A binder for this nematode PDZ domain-containing protein faced a mixed chemical problem: an exposed strand edge offering backbone hydrogen bonds, a nonpolar groove between strand and helix, and acidic loops around both. All structures and binding changes described here were computed from predicted interfaces, not measured.

Target sequence: MPPLPADAPRPRECHIIKTYPEQEYGFNLHAEIGKRQYIGSVDPESPAETAGLKPGDRILAVNGMSIKQEPHKQVVAKIKEDPLQCYLTVIDDEGMNWYTERKLSVPTDMSVFAQMTDADEHSEREAVRTPFFK

Starting minibinder: MSERRREIIRRIRELIRRIRRLLEELEYFRSGRYYYFHFIDDDDEDLNDFESGGNSEGYERLRRRLMRYIRMLISLIAELLR

Structure prediction before any mutation:
Amino acid sequence: MPPLPADAPRPRECHIIKTYPEQEYGFNLHAEIGKRQYIGSVDPESPAETAGLKPGDRILAVNGMSIKQEPHKQVVAKIKEDPLQCYLTVIDDEGMNWYTERKLSVPTDMSVFAQMTDADEHSEREAVRTPFFK
Amino acid sequence: MSERRREIIRRIRELIRRIRRLLEELEYFRSGRYYYFHFIDDDDEDLNDFESGGNSEGYERLRRRLMRYIRMLISLIAELLR
């Protein structure tokens, strides 16, 4: 697989943790033709919000397993597999559109982005650092 | 305060959260988008069928679930006030 450019948007991994099994995660699933399965709403102060999940986030993987070809029932089953937690790999609309416009598949294996870490860390350090000697 | 009374109040709070989600979903549905939905925190699989289409059938499922939750809420409030 060819390497991605340094400006390729990165998916996020949201680790959603309940403190007891009956607690609610606090999000809903949506699906539209052409948009895959995505997050509809996120309850304020919920485990989903704490994990950084946002409405509109498109779901790429559940518990490290790509859902690109998975029926809805299998996605729900994976989310509920552990009564206390789940991991969602997500990307926002802008990030998904970046891949779609270039006819690329968004990677769900986060190690792909580790190869870009050197270039991305360089850009991030320059952006984040206060550059100054005032 | 009795343990039973605390449990009823906890269930009321949960239903209120679920009702709020349904109201937000109904507002999203009115945006005119064709989509499917599933409430992850609700174990009623018959009302969460992604495979049934998302237009008027989806609206009716939301409406029926909202009415069911409202009835449950009224029943819990009546029990709390006895």

The 82-residue binder paired its first strand with target Leu29 and Ala31, while its first helix presented arginines to target Glu24 and Asp43. Each variant was compared with its parent sequence, the best design up to that point. Replacements were always in the binder.

## Variant 1

Asparagine in place of Glu14, glycine in place of Arg17 and phenylalanine in place of His38 seemed favorable to predicted binding, and were kept. On the helix, Asn14 removed a negative charge beside target Glu24 and hydrogen-bonded to the target's Glu22 backbone, while Gly17 gave up a salt bridge. On the strand, Phe38 lost a hydrogen bond to target His72 but still lay against it and Val76. Less repulsion and better nonpolar burial may both have contributed.

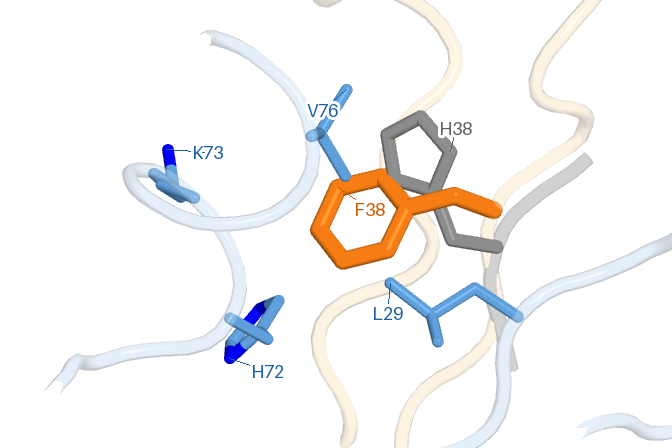
Phenylalanine (orange) in place of His38 (gray), with target Leu29, His72, Lys73 and Val76 in blue. Dashes in these pictures mark polar contacts in a single prediction; a bond that most other predictions lack is treated as absent in the text.

## Variant 2

When arginines in place of Asn14 and Tyr28, proline in place of Arg33 and glutamate in place of Asp49 were modeled, the complex was destabilized. Hydrogen bonds to target Glu22, Glu32 and Tyr38 disappeared, as did the salt bridge to target Glu32. A new bridge from Glu49 to target Lys73 apparently did not compensate.

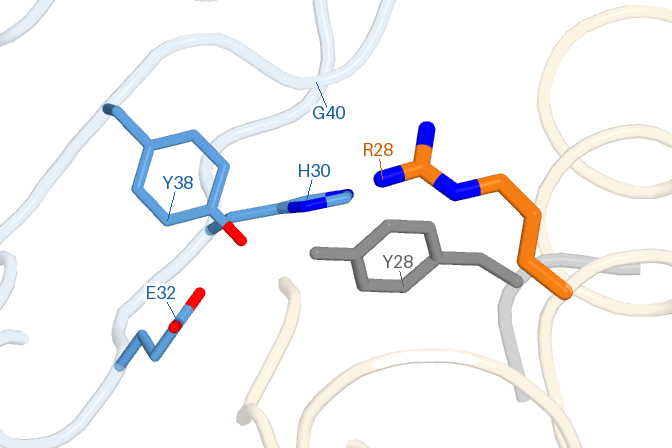
Arginine in place of Tyr28, with target His30, Glu32 and Tyr38.

## Variant 3

With valine in place of Phe37, predicted binding went up, giving a new parent sequence. Both side chains rested on target His30, but the neighboring binder Phe38 now also packed against target Leu29. Valine, smaller and well suited to strands, may have let the strand settle more closely.

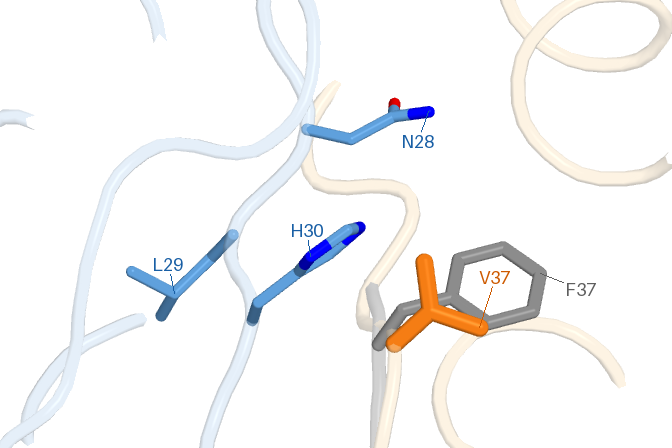
Valine in place of Phe37, with target Asn28, Leu29 and His30.

## Variant 4

Glutamate in place of Tyr34, alanine in place of Asn48 and isoleucines in place of Tyr36 and Ser52 appeared to favor computed binding, and were carried forward. Ile36 retained the backbone hydrogen bond to target Ala31, and the other three had little or no target contact. Binder Arg21 newly reached target Ser41, but the contacts did not clearly explain the gain.

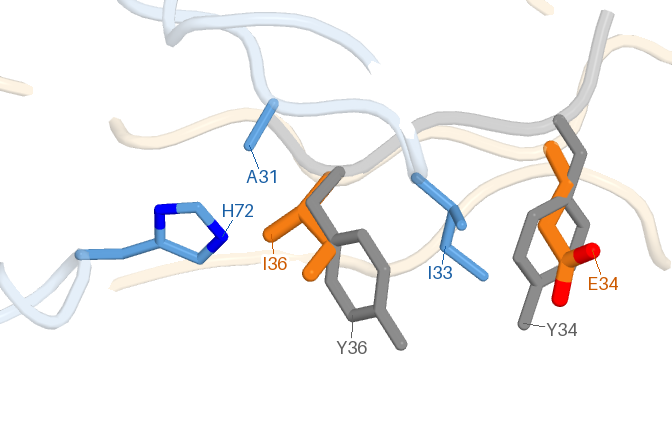
Isoleucine in place of Tyr36 and glutamate in place of Tyr34, with target Ala31, Ile33 and His72.

## Variant 5

Modeling serine in place of Arg20, lysine in place of Glu25, valine in place of Tyr35 and methionine in place of Val37 greatly destabilized the complex. No reliable bound arrangement emerged. Glu25, Tyr35 and Val37 had all touched target His30, so disruption of that cluster was a plausible cause.

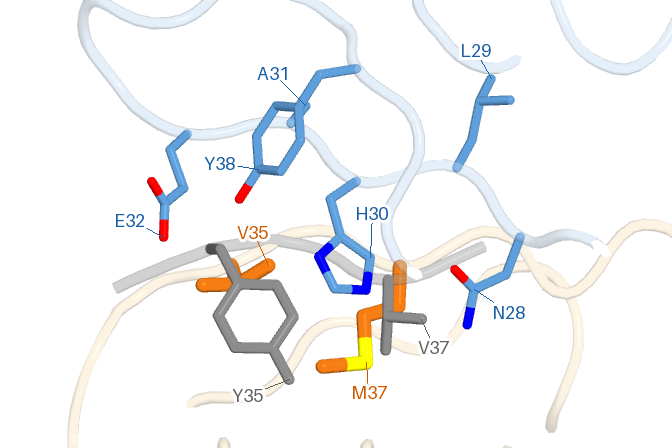
Valine in place of Tyr35 and methionine in place of Val37, with target Asn28, His30 and Glu32.

## Variant 6

With tyrosine in place of Arg33 and asparagine in place of Val37, predicted binding fell sharply. The binder loop lost its salt bridge to target Glu32. Asn37 gained hydrogen bonds to target Asn28 and His30, but these may not have repaid the cost of stripping water from an amide.

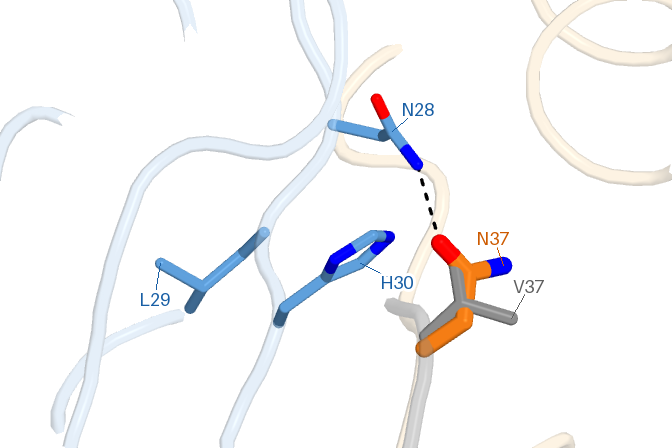
Asparagine in place of Val37, with target Asn28, Leu29 and His30.

## Variant 7

Glutamine in place of Asn14, phenylalanine in place of Tyr28, glutamate in place of Ile40 and glycine in place of Asp41 seemed unfavorable to modeled binding. Glu40 took over Asp41's hydrogen bonds to the target backbone at Tyr25 and Gly26 and paired with target Lys18. However, isoleucine's packing against target Phe27, Leu29, Val76 and Ile79 was gone, probably the greater cost.

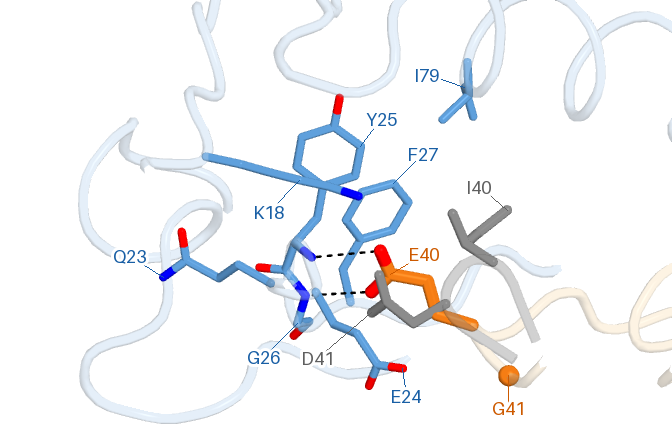
Glutamate in place of Ile40 and glycine in place of Asp41, with target Lys18, Tyr25, Gly26 and Phe27.

## Variant 8

When glutamine in place of Glu25, phenylalanine in place of Tyr35, methionine in place of Phe38 and threonine in place of Ile40 were modeled, the complex was strongly destabilized. The binder shifted and lost its backbone pairing with target Leu29 and Ala31. Met38 and Thr40 only grazed the groove, suggesting that their predecessors had helped hold the strand in register, though position 25 also lost its hydrogen bonds.

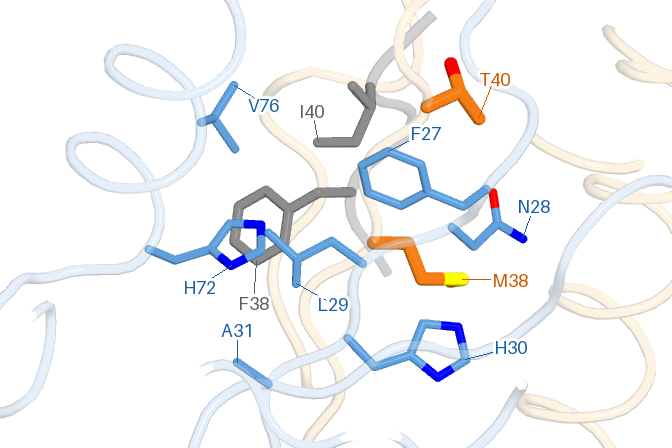
Threonine in place of Ile40 and methionine in place of Phe38, with target Phe27, Leu29, His72 and Val76.

## Variant 9

With alanine in place of Gly17, glutamate in place of Arg20 and histidine in place of Val37, expected binding dropped steeply. The binder could not be placed with confidence, leaving the cause uncertain. Histidine may have fitted poorly against target Asn28 and His30, or Glu20 may have been repelled by the target's Asp43 loop.

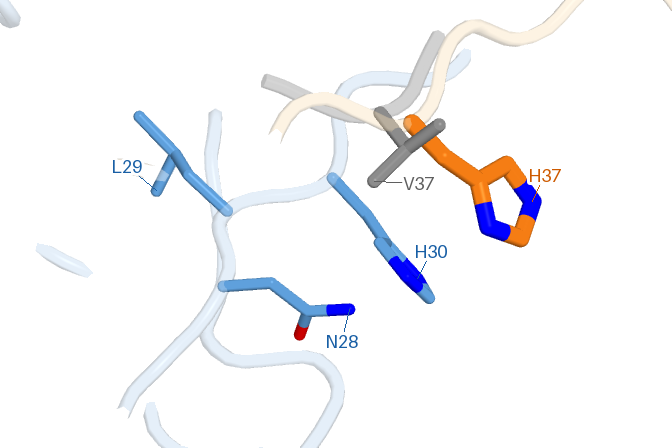
Histidine in place of Val37, with target Asn28, Leu29 and His30.

## Variant 10

Histidine in place of Arg21, asparagine in place of Arg33 and valine in place of Ile36 appeared highly unfavorable to predicted binding. No dependable complex was found. Arg21 had bridged target Glu24 and Asp43, and Arg33 had paired with target Glu32. Shorter, largely neutral side chains presumably could not do the same.

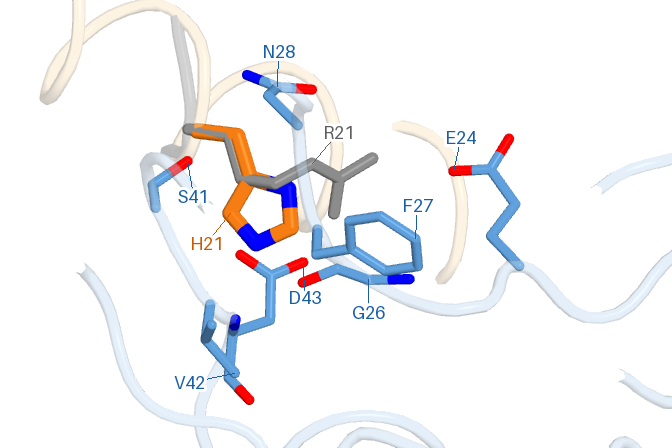
Histidine in place of Arg21, laid onto the parent's pose, with target Glu24, Phe27, Asn28 and Asp43.

## Variant 11

When arginine in place of Met72 was modeled, the complex was essentially unaffected, and the parent sequence was retained. Neither side chain at this position on the binder's second helix made lasting contact with the target.

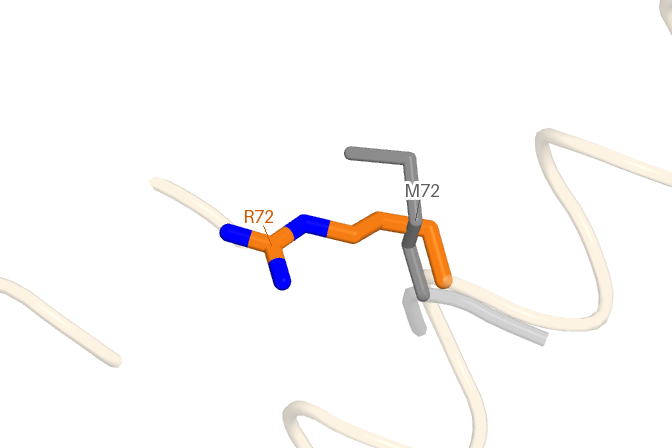
Arginine in place of Met72, with no target residue near enough to draw.

## Variant 12

With glutamine in place of Asn14 and histidine in place of Phe38, computed binding went down. Gln14 reproduced asparagine's contacts. His38 hydrogen-bonded to target Lys80 but stopped packing against target Leu29 and His72. Together with variant 1, this suggested that the groove preferred a nonpolar ring, although neither variant isolated it.

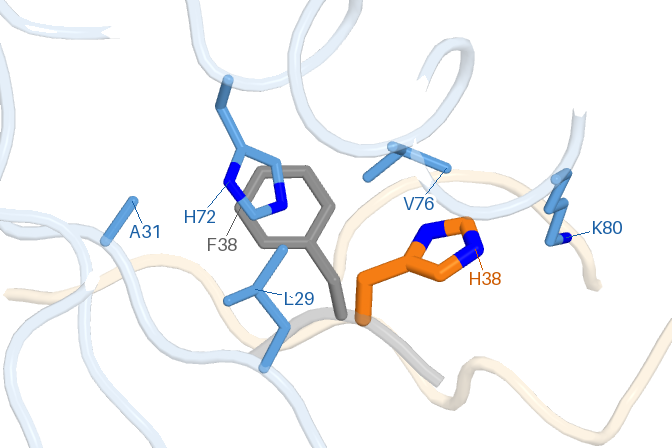
Histidine in place of Phe38, with target Leu29, His72, Val76 and Lys80.

## Variant 13

Phenylalanine in place of Arg10, arginine in place of Asn14, aspartate in place of Glu25 and glutamate in place of Asp42 seemed very unfavorable to predicted binding. Phe10 lost touch with target Tyr20, and Arg14 traded the hydrogen bond to target Glu22 for a salt bridge to target Glu24. The shorter Asp25 kept its hydrogen bonds but no longer packed against target His30. No single loss clearly explained so large a decline.

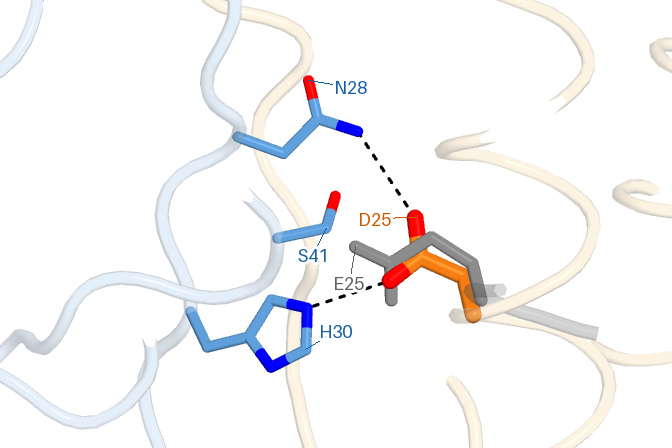
Aspartate in place of Glu25, with target Asn28, His30 and Ser41.

## Variant 14

Modeling lysines in place of Arg20 and Glu25, glutamate in place of Arg21 and glutamine in place of the binder's Glu24 severely destabilized the complex. Its geometry became uncertain. The charge reversals were likely causes: Glu21 would face the acidic target Glu24 and Asp43, and Lys25 could not accept hydrogen bonds from target Asn28 or His30.

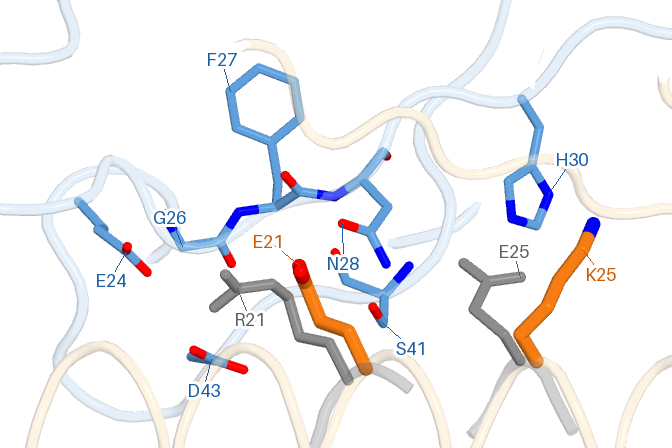
Glutamate in place of Arg21 and lysine in place of Glu25, laid onto the parent's pose, with target Glu24, Asn28, His30 and Asp43.

## Variant 15

With proline in place of Arg20 and leucine in place of Tyr28, predicted binding rose, and both were kept. Pro20 gave up contact with target Pro44. Leu28 only brushed target His30 and lacked tyrosine's hydrogen bonds to target Glu32 and Tyr38, though binder Arg33 now bonded to the latter. These changes, mostly losses, did not explain the gain, particularly as proline usually strains a helix.

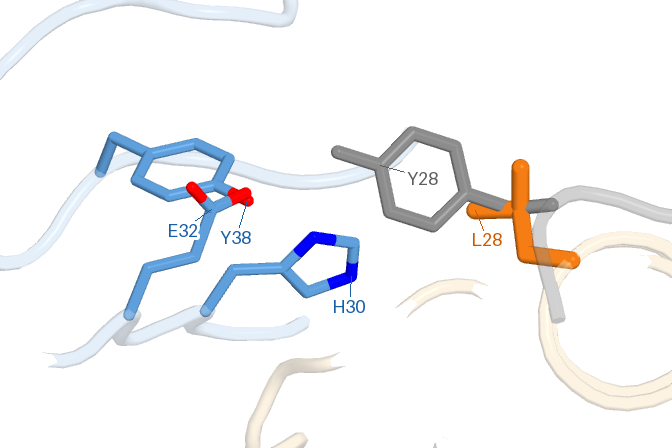
Leucine in place of Tyr28, with target His30, Glu32 and Tyr38.

## Variant 16

Proline in place of Arg33 and phenylalanine in place of Leu47 appeared strongly unfavorable to modeled binding. No trustworthy binding mode remained. Leu47 had made no persistent target contact, so losing Arg33's links to target Glu32 and Tyr38 was the likelier cause, though either replacement could have disturbed the binder's fold.

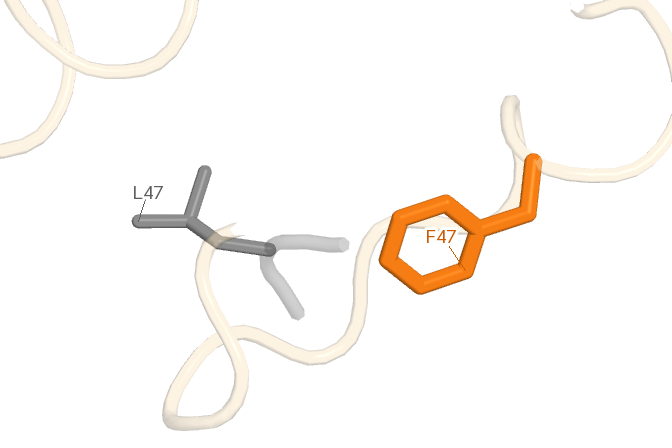
Phenylalanine in place of Leu47, laid onto the parent's pose, with no target residue near enough to draw.

## The resulting design

Variant 15, which also carried the replacements of variants 1, 3 and 4, was best overall. It was predicted to bind far better than the start, with a confidently modeled interface.

Final sequence: MSERRREIIRRIRNLIGRIPRLLEELELFRSGREYIVFFIDDDDEDLADFEIGGNSEGYERLRRRLMRYIRMLISLIAELLR

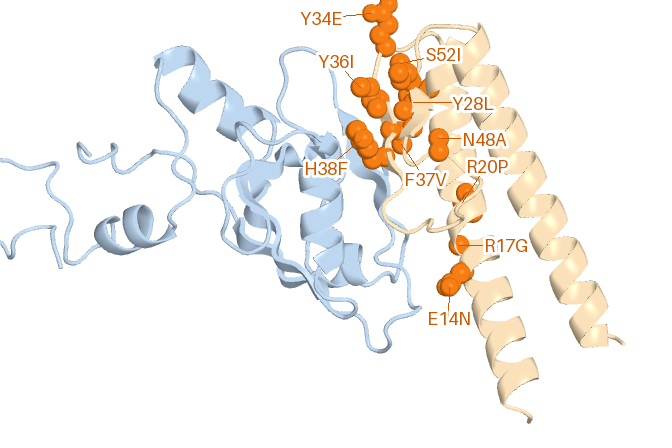
The final complex, with the target pale blue, the binder pale orange and side chains that differ from the start as orange spheres.

The predictions favored a binder strand paired to target Ala31 and Leu29 through positions 36 and 38, with a compact valine between them. Nonpolar Phe38 and Ile40 filled the groove, and Asp41 hydrogen-bonded to the adjoining target loop. Around this core they favored arginines at binder positions 21 and 33 against the target's acids, glutamate at 25 and tyrosine at 35 against target His30, and a neutral asparagine at 14.

They disfavored variants with polar side chains at binder positions 37, 38 or 40, reversed charges at 21 or 25, or no arginine at 33, although all of these came with other replacements. New hydrogen bonds or salt bridges did not appear to make up for lost packing in the groove.